# Fitting a helical minibinder to a Flavobacterium transcriptional regulator

The site on this Flavobacterium transcriptional regulator posed a problem of mixed chemistry. Its helices presented aliphatic and aromatic side chains among serines and a glutamine, while the adjoining loops carried charges of both signs. A binder had to cover the nonpolar surface without stripping water from polar groups and leaving them unpaired.

Target sequence, possibly a single domain of the protein: MSPLSHFYAKAATDDLNPSHMSLYLALFQTWSINRCQNPISIYRDDIMQLSKIASPATYHKCIKELHNKGYIKYQPSFNPFKSSQVDILIRKTK

Starting minibinder, 69 residues: MSAFESDEELERELRRRLRGARDEADALAIAASFLLERIEASAPSRKEMRRISRVAERVVDEFLEERAQ

The predicted pose of the binder on its target:
């Protein structure tokens, strides 16, 4: 099953809203560009632009919910000049 | 009343973008970008989101199958 098929199946069960979908897809795109390897290094502003999330509050809510629901492992940075780390948890291993 | 792209229009456009894909990672990045554009452009309902995602899944799966041959 492809990585997108895994995401689609889980998202349908969890009834994700468009902001969660957009955020996950932005992270997924970043992961794909990183040769489908975990972890990916992200900066909030870059991911907000990709996902079209305009509010930092909405971004933080959505990324925490994706983590809590098992789509990603989110490890935030407390240093604003350093990237945060994300693992995509739904990926094809074979 | 807002009219979304048909399944056939979505498929045609995504296939067009996938012509430039060189491997699975490229294809997945292109599909993610494609879905992001549709989500933000039209603010789809959960039902429309499911439809758009299923179409993209079908096209990417076909692309990957073709390369596996």
């Amino acid at each position: 099953m492809s990585p997108l098929s895994h995401f689609y199946a889980k998202a349908a069960t969890d009834d994700l809203n468009p902001s969660h979908m957009s955020l996950y897809l932005a992270l997924f795109q970043t992961w794909s560009i990183n040769r489908c390897q975990n972890p990916i290094s992200i900066y909030r502003d870059d991911i907000m632009q990709l996902s079209k999330i305009a509010s930092p509050a909405t971004y933080h809510k959505c990324i925490k919910e994706l983590h809590n629901k098992g789509y990603i492992k989110y490890q935030p940075s407390f240093n604003p000049f350093k990237s945060s780390q994300v693992d995509i948890l739904i990926r094809k291993t074979k | 009343m807002s009219a979304f792209e048909s399944d056939e229009e979505l498929e045609r456009e995504l296939r067009r973008r996938l012509r430039g894909a060189r491997d699975e990672a490229d294809a997945l990045a292109i599909a993610a970008s494609f879905l992001l554009e549709r989500i933000e452009a039209s603010a789809p309902s959960r039902k429309e989101m499911r439809r758009i995602s299923r179409v993209a899944e079908r096209v990417v799966d076909e692309f990957l199958e073709e390369r596996a041959q």

All structures and all gains or losses in binding described here came from computation, and none was checked by experiment.

The binder met the target through its second and third helices. Each round applied one or more substitutions to the baseline, the best design up to that point.

## The start of helix 2

Round 1 changed binder Ala25 to Ser, and predicted binding was essentially unchanged. Either side chain rested against target Arg35, so the added hydroxyl seemed to offer little. Binder Leu28 lost contact with target Leu4. The starting design remained the baseline.

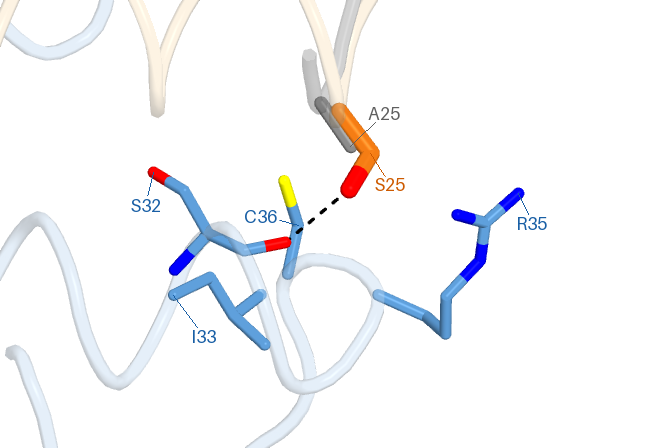
Binder Ala25 to Ser near target Ser32, Arg35 and Cys36, with the old side chain gray, the new one orange and target residues blue. The close-ups each come from a single predicted structure, whose polar contacts are dashed; the text counts only contacts that most of the models share.

In round 2, binder Ala25 to Gly with Leu28 to Ile ranked far worse. Ala25 had touched target Arg35, and Leu28 had lain against target Leu4 and Phe28. The variant could not be placed reliably, so its contacts were unknown. Glycine and isoleucine both favor helices less than the residues they replaced, which may have unsettled helix 2.

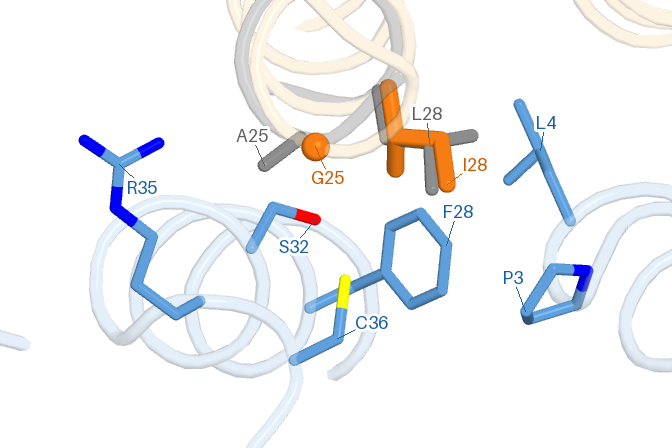
Binder Ala25 to Gly and Leu28 to Ile, with target Leu4, Phe28 and Arg35.

## Helix 3 and the target's N-terminal helix

Round 3 combined binder Arg54 to Asn with Val60 to Ala and reduced predicted binding. Arg54 had leaned on target Tyr8, while Val60 had only grazed target Leu4. Shorter side chains might have fallen short of both, but no dependable model of the complex emerged to show it.

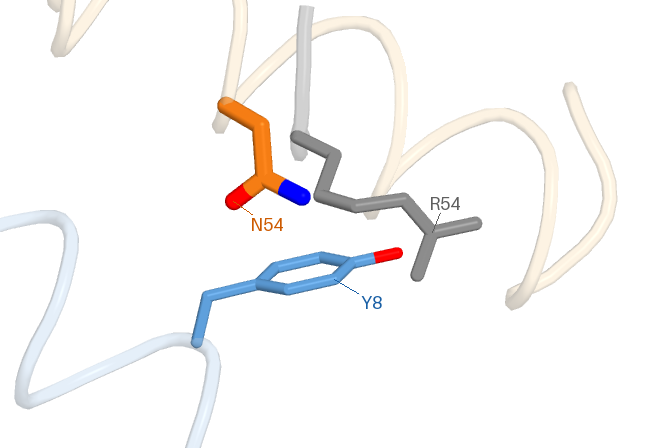
Binder Arg54 to Asn beside target Tyr8.

Round 4 changed binder Arg50 to Met, and predicted binding improved greatly. The arginine had contacted only target Tyr8, whereas methionine kept that contact and also reached target Ala11, Ala12 and Met21. A flexible, uncharged side chain probably suited this nonpolar patch better than a guanidinium group, which is costly to take out of water. Nearby, binder Arg46 gained a hydrogen bond to the backbone of target Ala11, and binder Met49 met target Pro18. Met50 was carried forward in the new baseline.

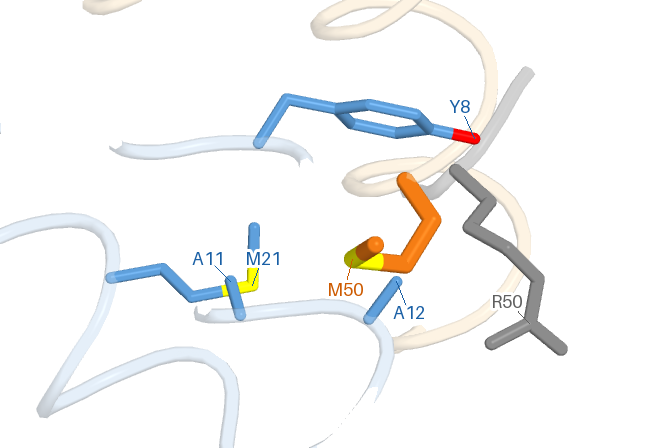
Binder Arg50 to Met among target Tyr8, Ala11, Ala12 and Met21.

Binder Leu28 to Ile and Glu57 to Leu, paired in round 5, ranked far below that baseline. Leu28 had contacted target Pro3 and Phe28, and Glu57 had hydrogen-bonded to target Ser5. A leucine side chain cannot make that bond, but the variant's placement was too uncertain to read, and neither substitution could be blamed alone.

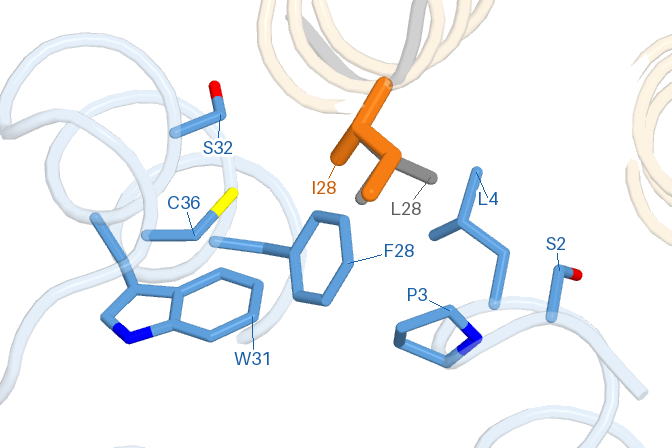
Binder Leu28 to Ile near target Pro3, Leu4 and Phe28.

## The helix 2 face and its helix 3 neighbors

Round 6 introduced binder Leu35 to Met and Leu36 to Ile, a pair expected to reduce affinity sharply. Both positions still touched target Leu25. Met35 added target Tyr8, and Ile36 exchanged target Gln29 for Ala26. Elsewhere, the salt bridge from binder Asp26 to target Arg35 disappeared, as did the contacts of binder Leu28 with target Pro3 and binder Ile39 with target Ser22. These scattered losses suggested that the new shapes had shifted the seating of helix 2.

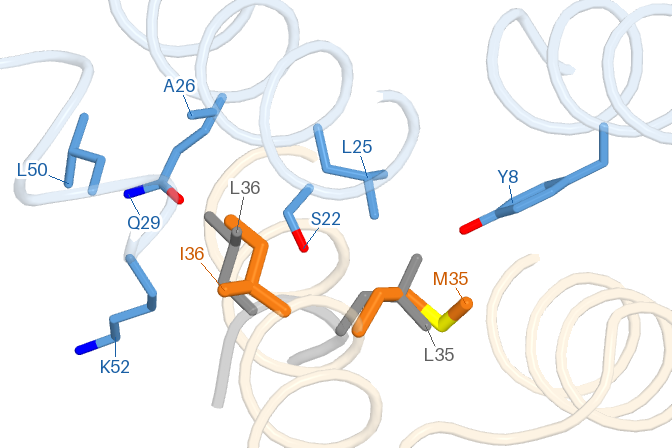
Binder Leu35 to Met and Leu36 to Ile, with target Tyr8, Leu25, Ala26 and Gln29.

With binder Leu28 to Phe and Arg54 to Gln, round 7 ranked worse. The new ring kept the leucine's contacts with target Pro3 and Phe28 and added target Ser2. Gln54, however, did not maintain the arginine's contact with target Tyr8, and binder Asp61 lost its hydrogen bond to target Ser2. Those losses may have outweighed anything the ring provided.

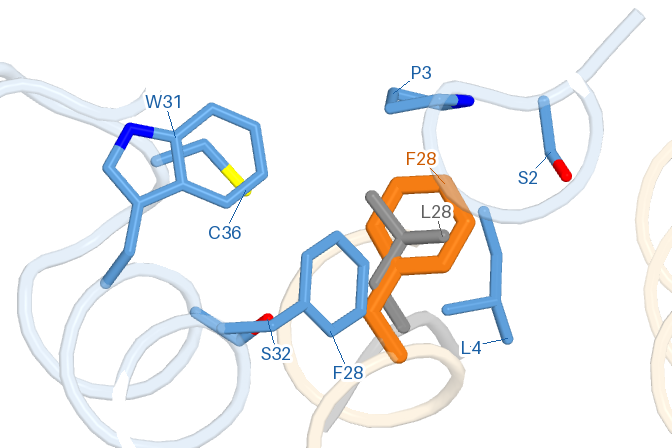
Binder Leu28 to Phe near target Ser2, Pro3 and Phe28.

Round 8 changed binder Leu35 to Phe alone, and predicted binding was greatly reduced. Both side chains sat against target Leu25, so the contacts did not explain the drop. A rigid ring may simply have fitted this space less well than leucine.

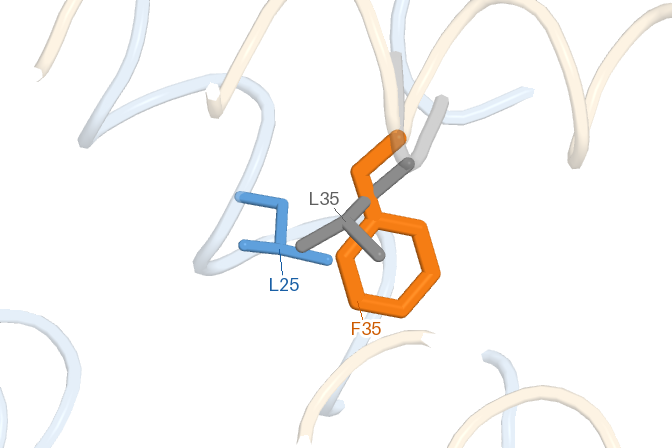
Binder Leu35 to Phe beside target Leu25.

In round 9, binder Ser33 to Gln with Val60 to Arg ranked much worse. Ser33 had only brushed target Gln29, while Val60 had rested on target Leu4. No trustworthy bound arrangement was found. A long, charged residue beside that leucine was a plausible cause, though it was not tested separately.

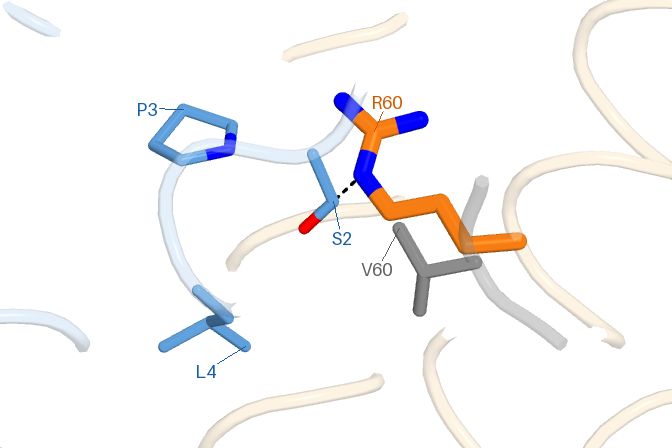
Binder Val60 to Arg near target Ser2, Pro3 and Leu4.

Round 10 paired binder Leu28 to Ala with Met49 to Trp and strongly reduced predicted binding. Leu28 had covered target Pro3 and Phe28, and Met49 had covered target Pro18 and Met21. The new contacts could not be assigned with confidence. Alanine may have left a gap, tryptophan may have crowded its site, or both.

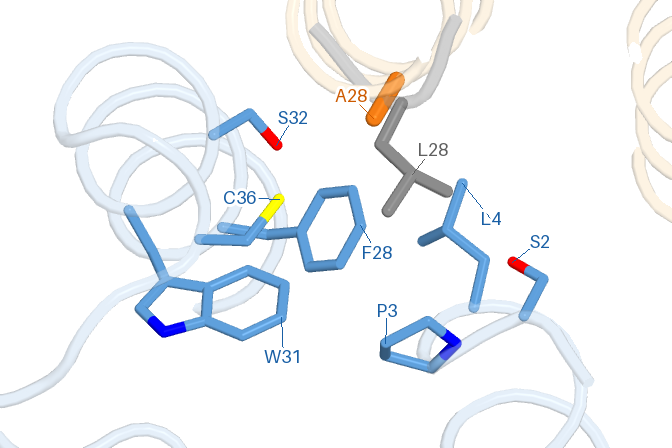
Binder Leu28 to Ala near target Pro3, Leu4 and Phe28.

## Helix 3 between target Tyr8 and Met21

Binder Arg46 to Phe, in round 11, was expected to reduce affinity greatly. Arginine had hydrogen-bonded to the target backbone at Ala11 and Leu16, and phenylalanine replaced those bonds with packing against target Leu16 and Met21. Backbone carbonyls need hydrogen-bond donors, and nonpolar contact apparently did not compensate.

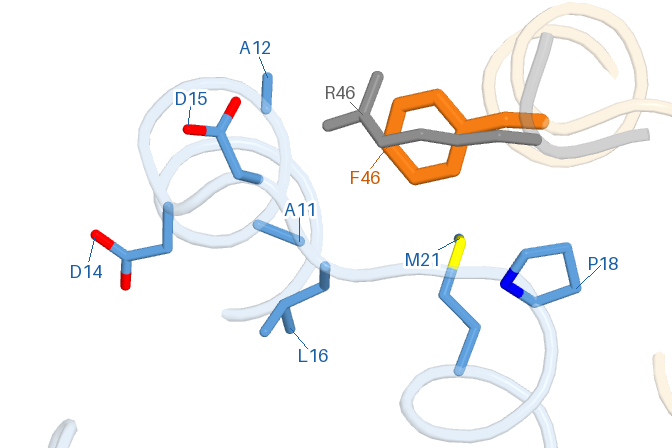
Binder Arg46 to Phe with target Ala11, Asp15, Leu16 and Met21.

Round 12 changed binder Arg54 to Met and ranked far worse. Arginine had lain against target Tyr8, but methionine found no lasting partner. Binder Arg46 also lost its bond to target Ala11, while binder Met49 and Met50 parted from target Pro18 and Met21, respectively. The only gain was binder Glu57 touching target Ser2. Arginine's long reach and flat, cationic end, which pairs well with aromatic rings, may have helped hold helix 3 in position.

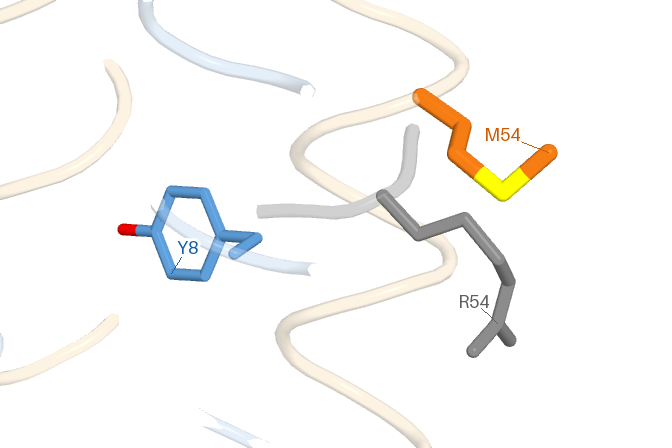
Binder Arg54 to Met beside target Tyr8.

In round 13, binder Arg46 to Tyr left predicted binding much reduced. Tyrosine touched target Leu16 but, despite its hydroxyl, reproduced neither the Ala11 nor the Leu16 bond to the target backbone. Together with the phenylalanine result, this pointed to a need for arginine's flexible reach and donor geometry.

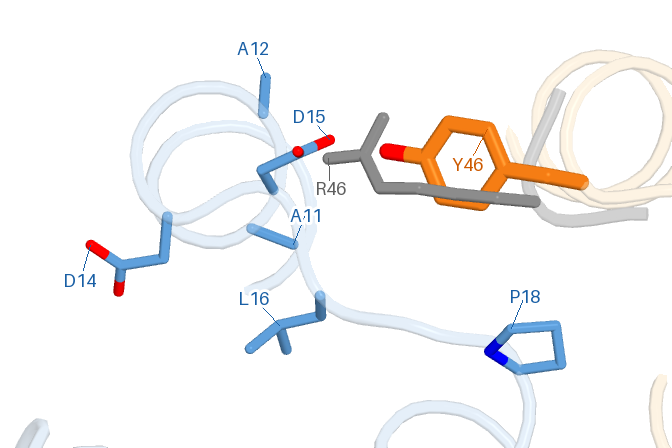
Binder Arg46 to Tyr with target Ala11, Asp15 and Leu16.

Round 14 made the binder substitutions Met49 to Arg and Glu62 to Arg, and the design ranked worse. Arg49 retained target Pro18 and Met21, added target Asn17 and bonded to the backbone of target Leu16. Position 62 had no persistent target contact in either form. Meanwhile, binder Arg46 lost its bond to target Ala11, binder Glu40 its salt bridge to target Lys52, and binder Ile39 its contact with target Ser22. Repulsion between the binder's Arg46 and Arg49 may have contributed.

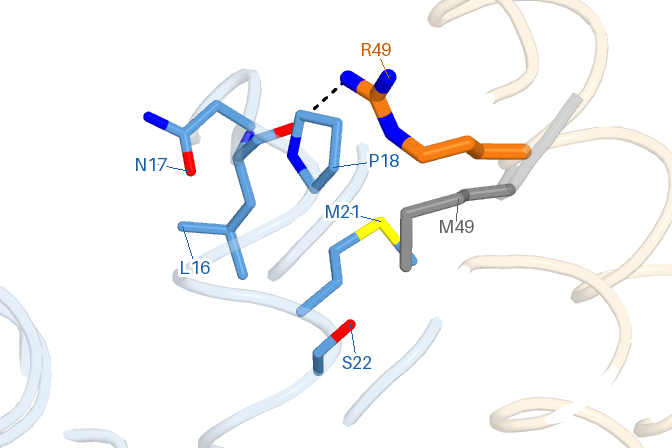
Binder Met49 to Arg among target Leu16, Asn17, Pro18 and Met21.

## The patches around target Leu50 and Phe7

Round 15 made the binder substitutions Glu40 to His and Ser53 to Leu, and the design ranked far better. His40 gave up the glutamate's salt bridge to target Lys52 but still lay against that residue, added target Ser51 and hydrogen-bonded to the backbone of target Leu50. Ser53 had scarcely reached target Tyr8 and Met21, whereas Leu53 nestled against target Leu4, Phe7 and Tyr8, probably filling nonpolar space that serine had left open.

Binder Arg46 also gained contact with target Pro18, and binder Glu57 with target Leu4 and Tyr8, although binder Ile39 left target Ser22. The contributions of the two substitutions could not be separated, and both joined Met50 in the baseline.

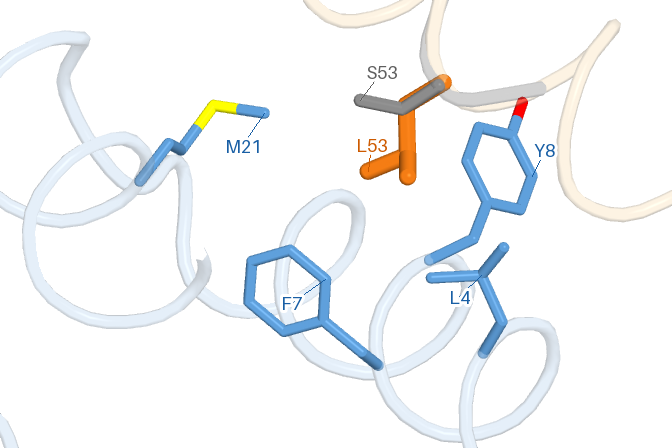
Binder Ser53 to Leu among target Leu4, Phe7, Tyr8 and Met21.

In round 16, binder Ala25 to Gln with Leu36 to Gln reduced predicted binding. Gln25 kept target Arg35 and added Cys36. Gln36 bonded to the backbone of target Leu50 but gave up the leucine's packing against target Leu25, Gln29 and Leu50. Binder Leu28 lost target Phe28, which binder Ala32 now touched, and binder Leu35 lost target Leu25. The new hydrogen bond seemed a poor trade for that nonpolar contact, and the baseline stood.

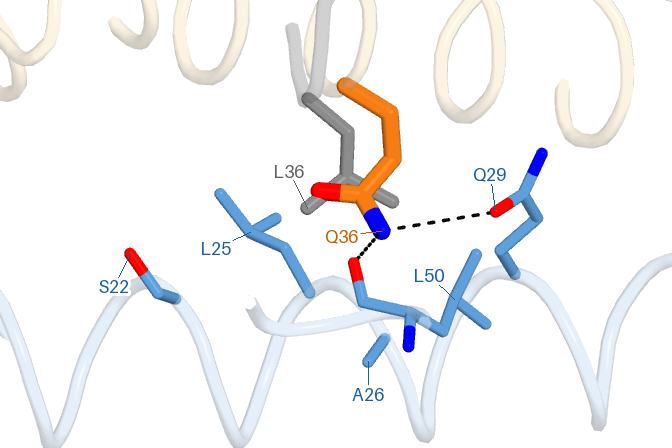
Binder Leu36 to Gln near target Leu25, Gln29 and Leu50.

## The whole interface

The best design came from round 15 and carried Glu40 to His, Arg50 to Met and Ser53 to Leu. It ranked far better than the start, and its interface was predicted with confidence.

Final sequence: MSAFESDEELERELRRRLRGARDEADALAIAASFLLERIHASAPSRKEMMRILRVAERVVDEFLEERAQ

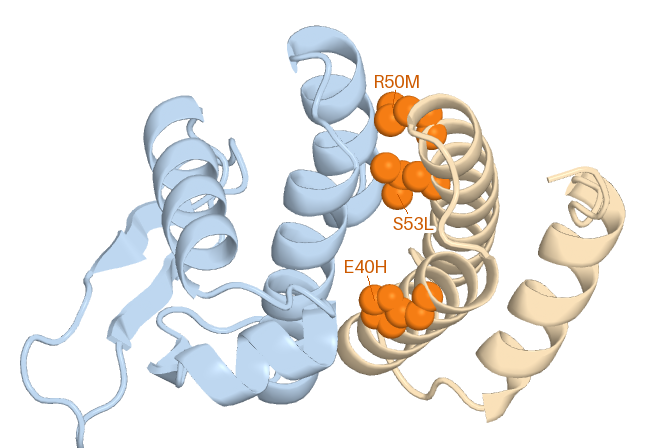
The final complex, with the target pale blue, the binder pale orange and side chains that differ from the start as orange spheres.

Overall, the predictions favored nonpolar side chains where helix 3 faced the target's N-terminal helix: binder Met50 against target Tyr8, Ala11, Ala12 and Met21, and binder Leu53 against target Leu4, Phe7 and Tyr8. Binder Met49 and Val60 flanked this core. On helix 2 they favored keeping leucine at 28, 35 and 36, although only position 35 was tested alone.

Around that core, they favored well-placed polar groups. Binder Arg46 bonded to the target backbone and paired with target Asp15, binder Arg54 lay on target Tyr8, and binder His40, supported only jointly with Leu53, bonded to the backbone of target Leu50. The model also placed binder Glu57 and Asp61 at the target's N-terminal serines, and binder Asp23 and Asp26 at target Arg35.

The predictions disfavored phenylalanine or tyrosine at binder position 46, phenylalanine at 35, and local gains that cost contacts elsewhere. They also argued against adding hydrophobicity indiscriminately: replacing arginine with methionine greatly improved predicted binding at position 50, where a nonpolar patch lay within reach, and greatly reduced it one turn away at 54.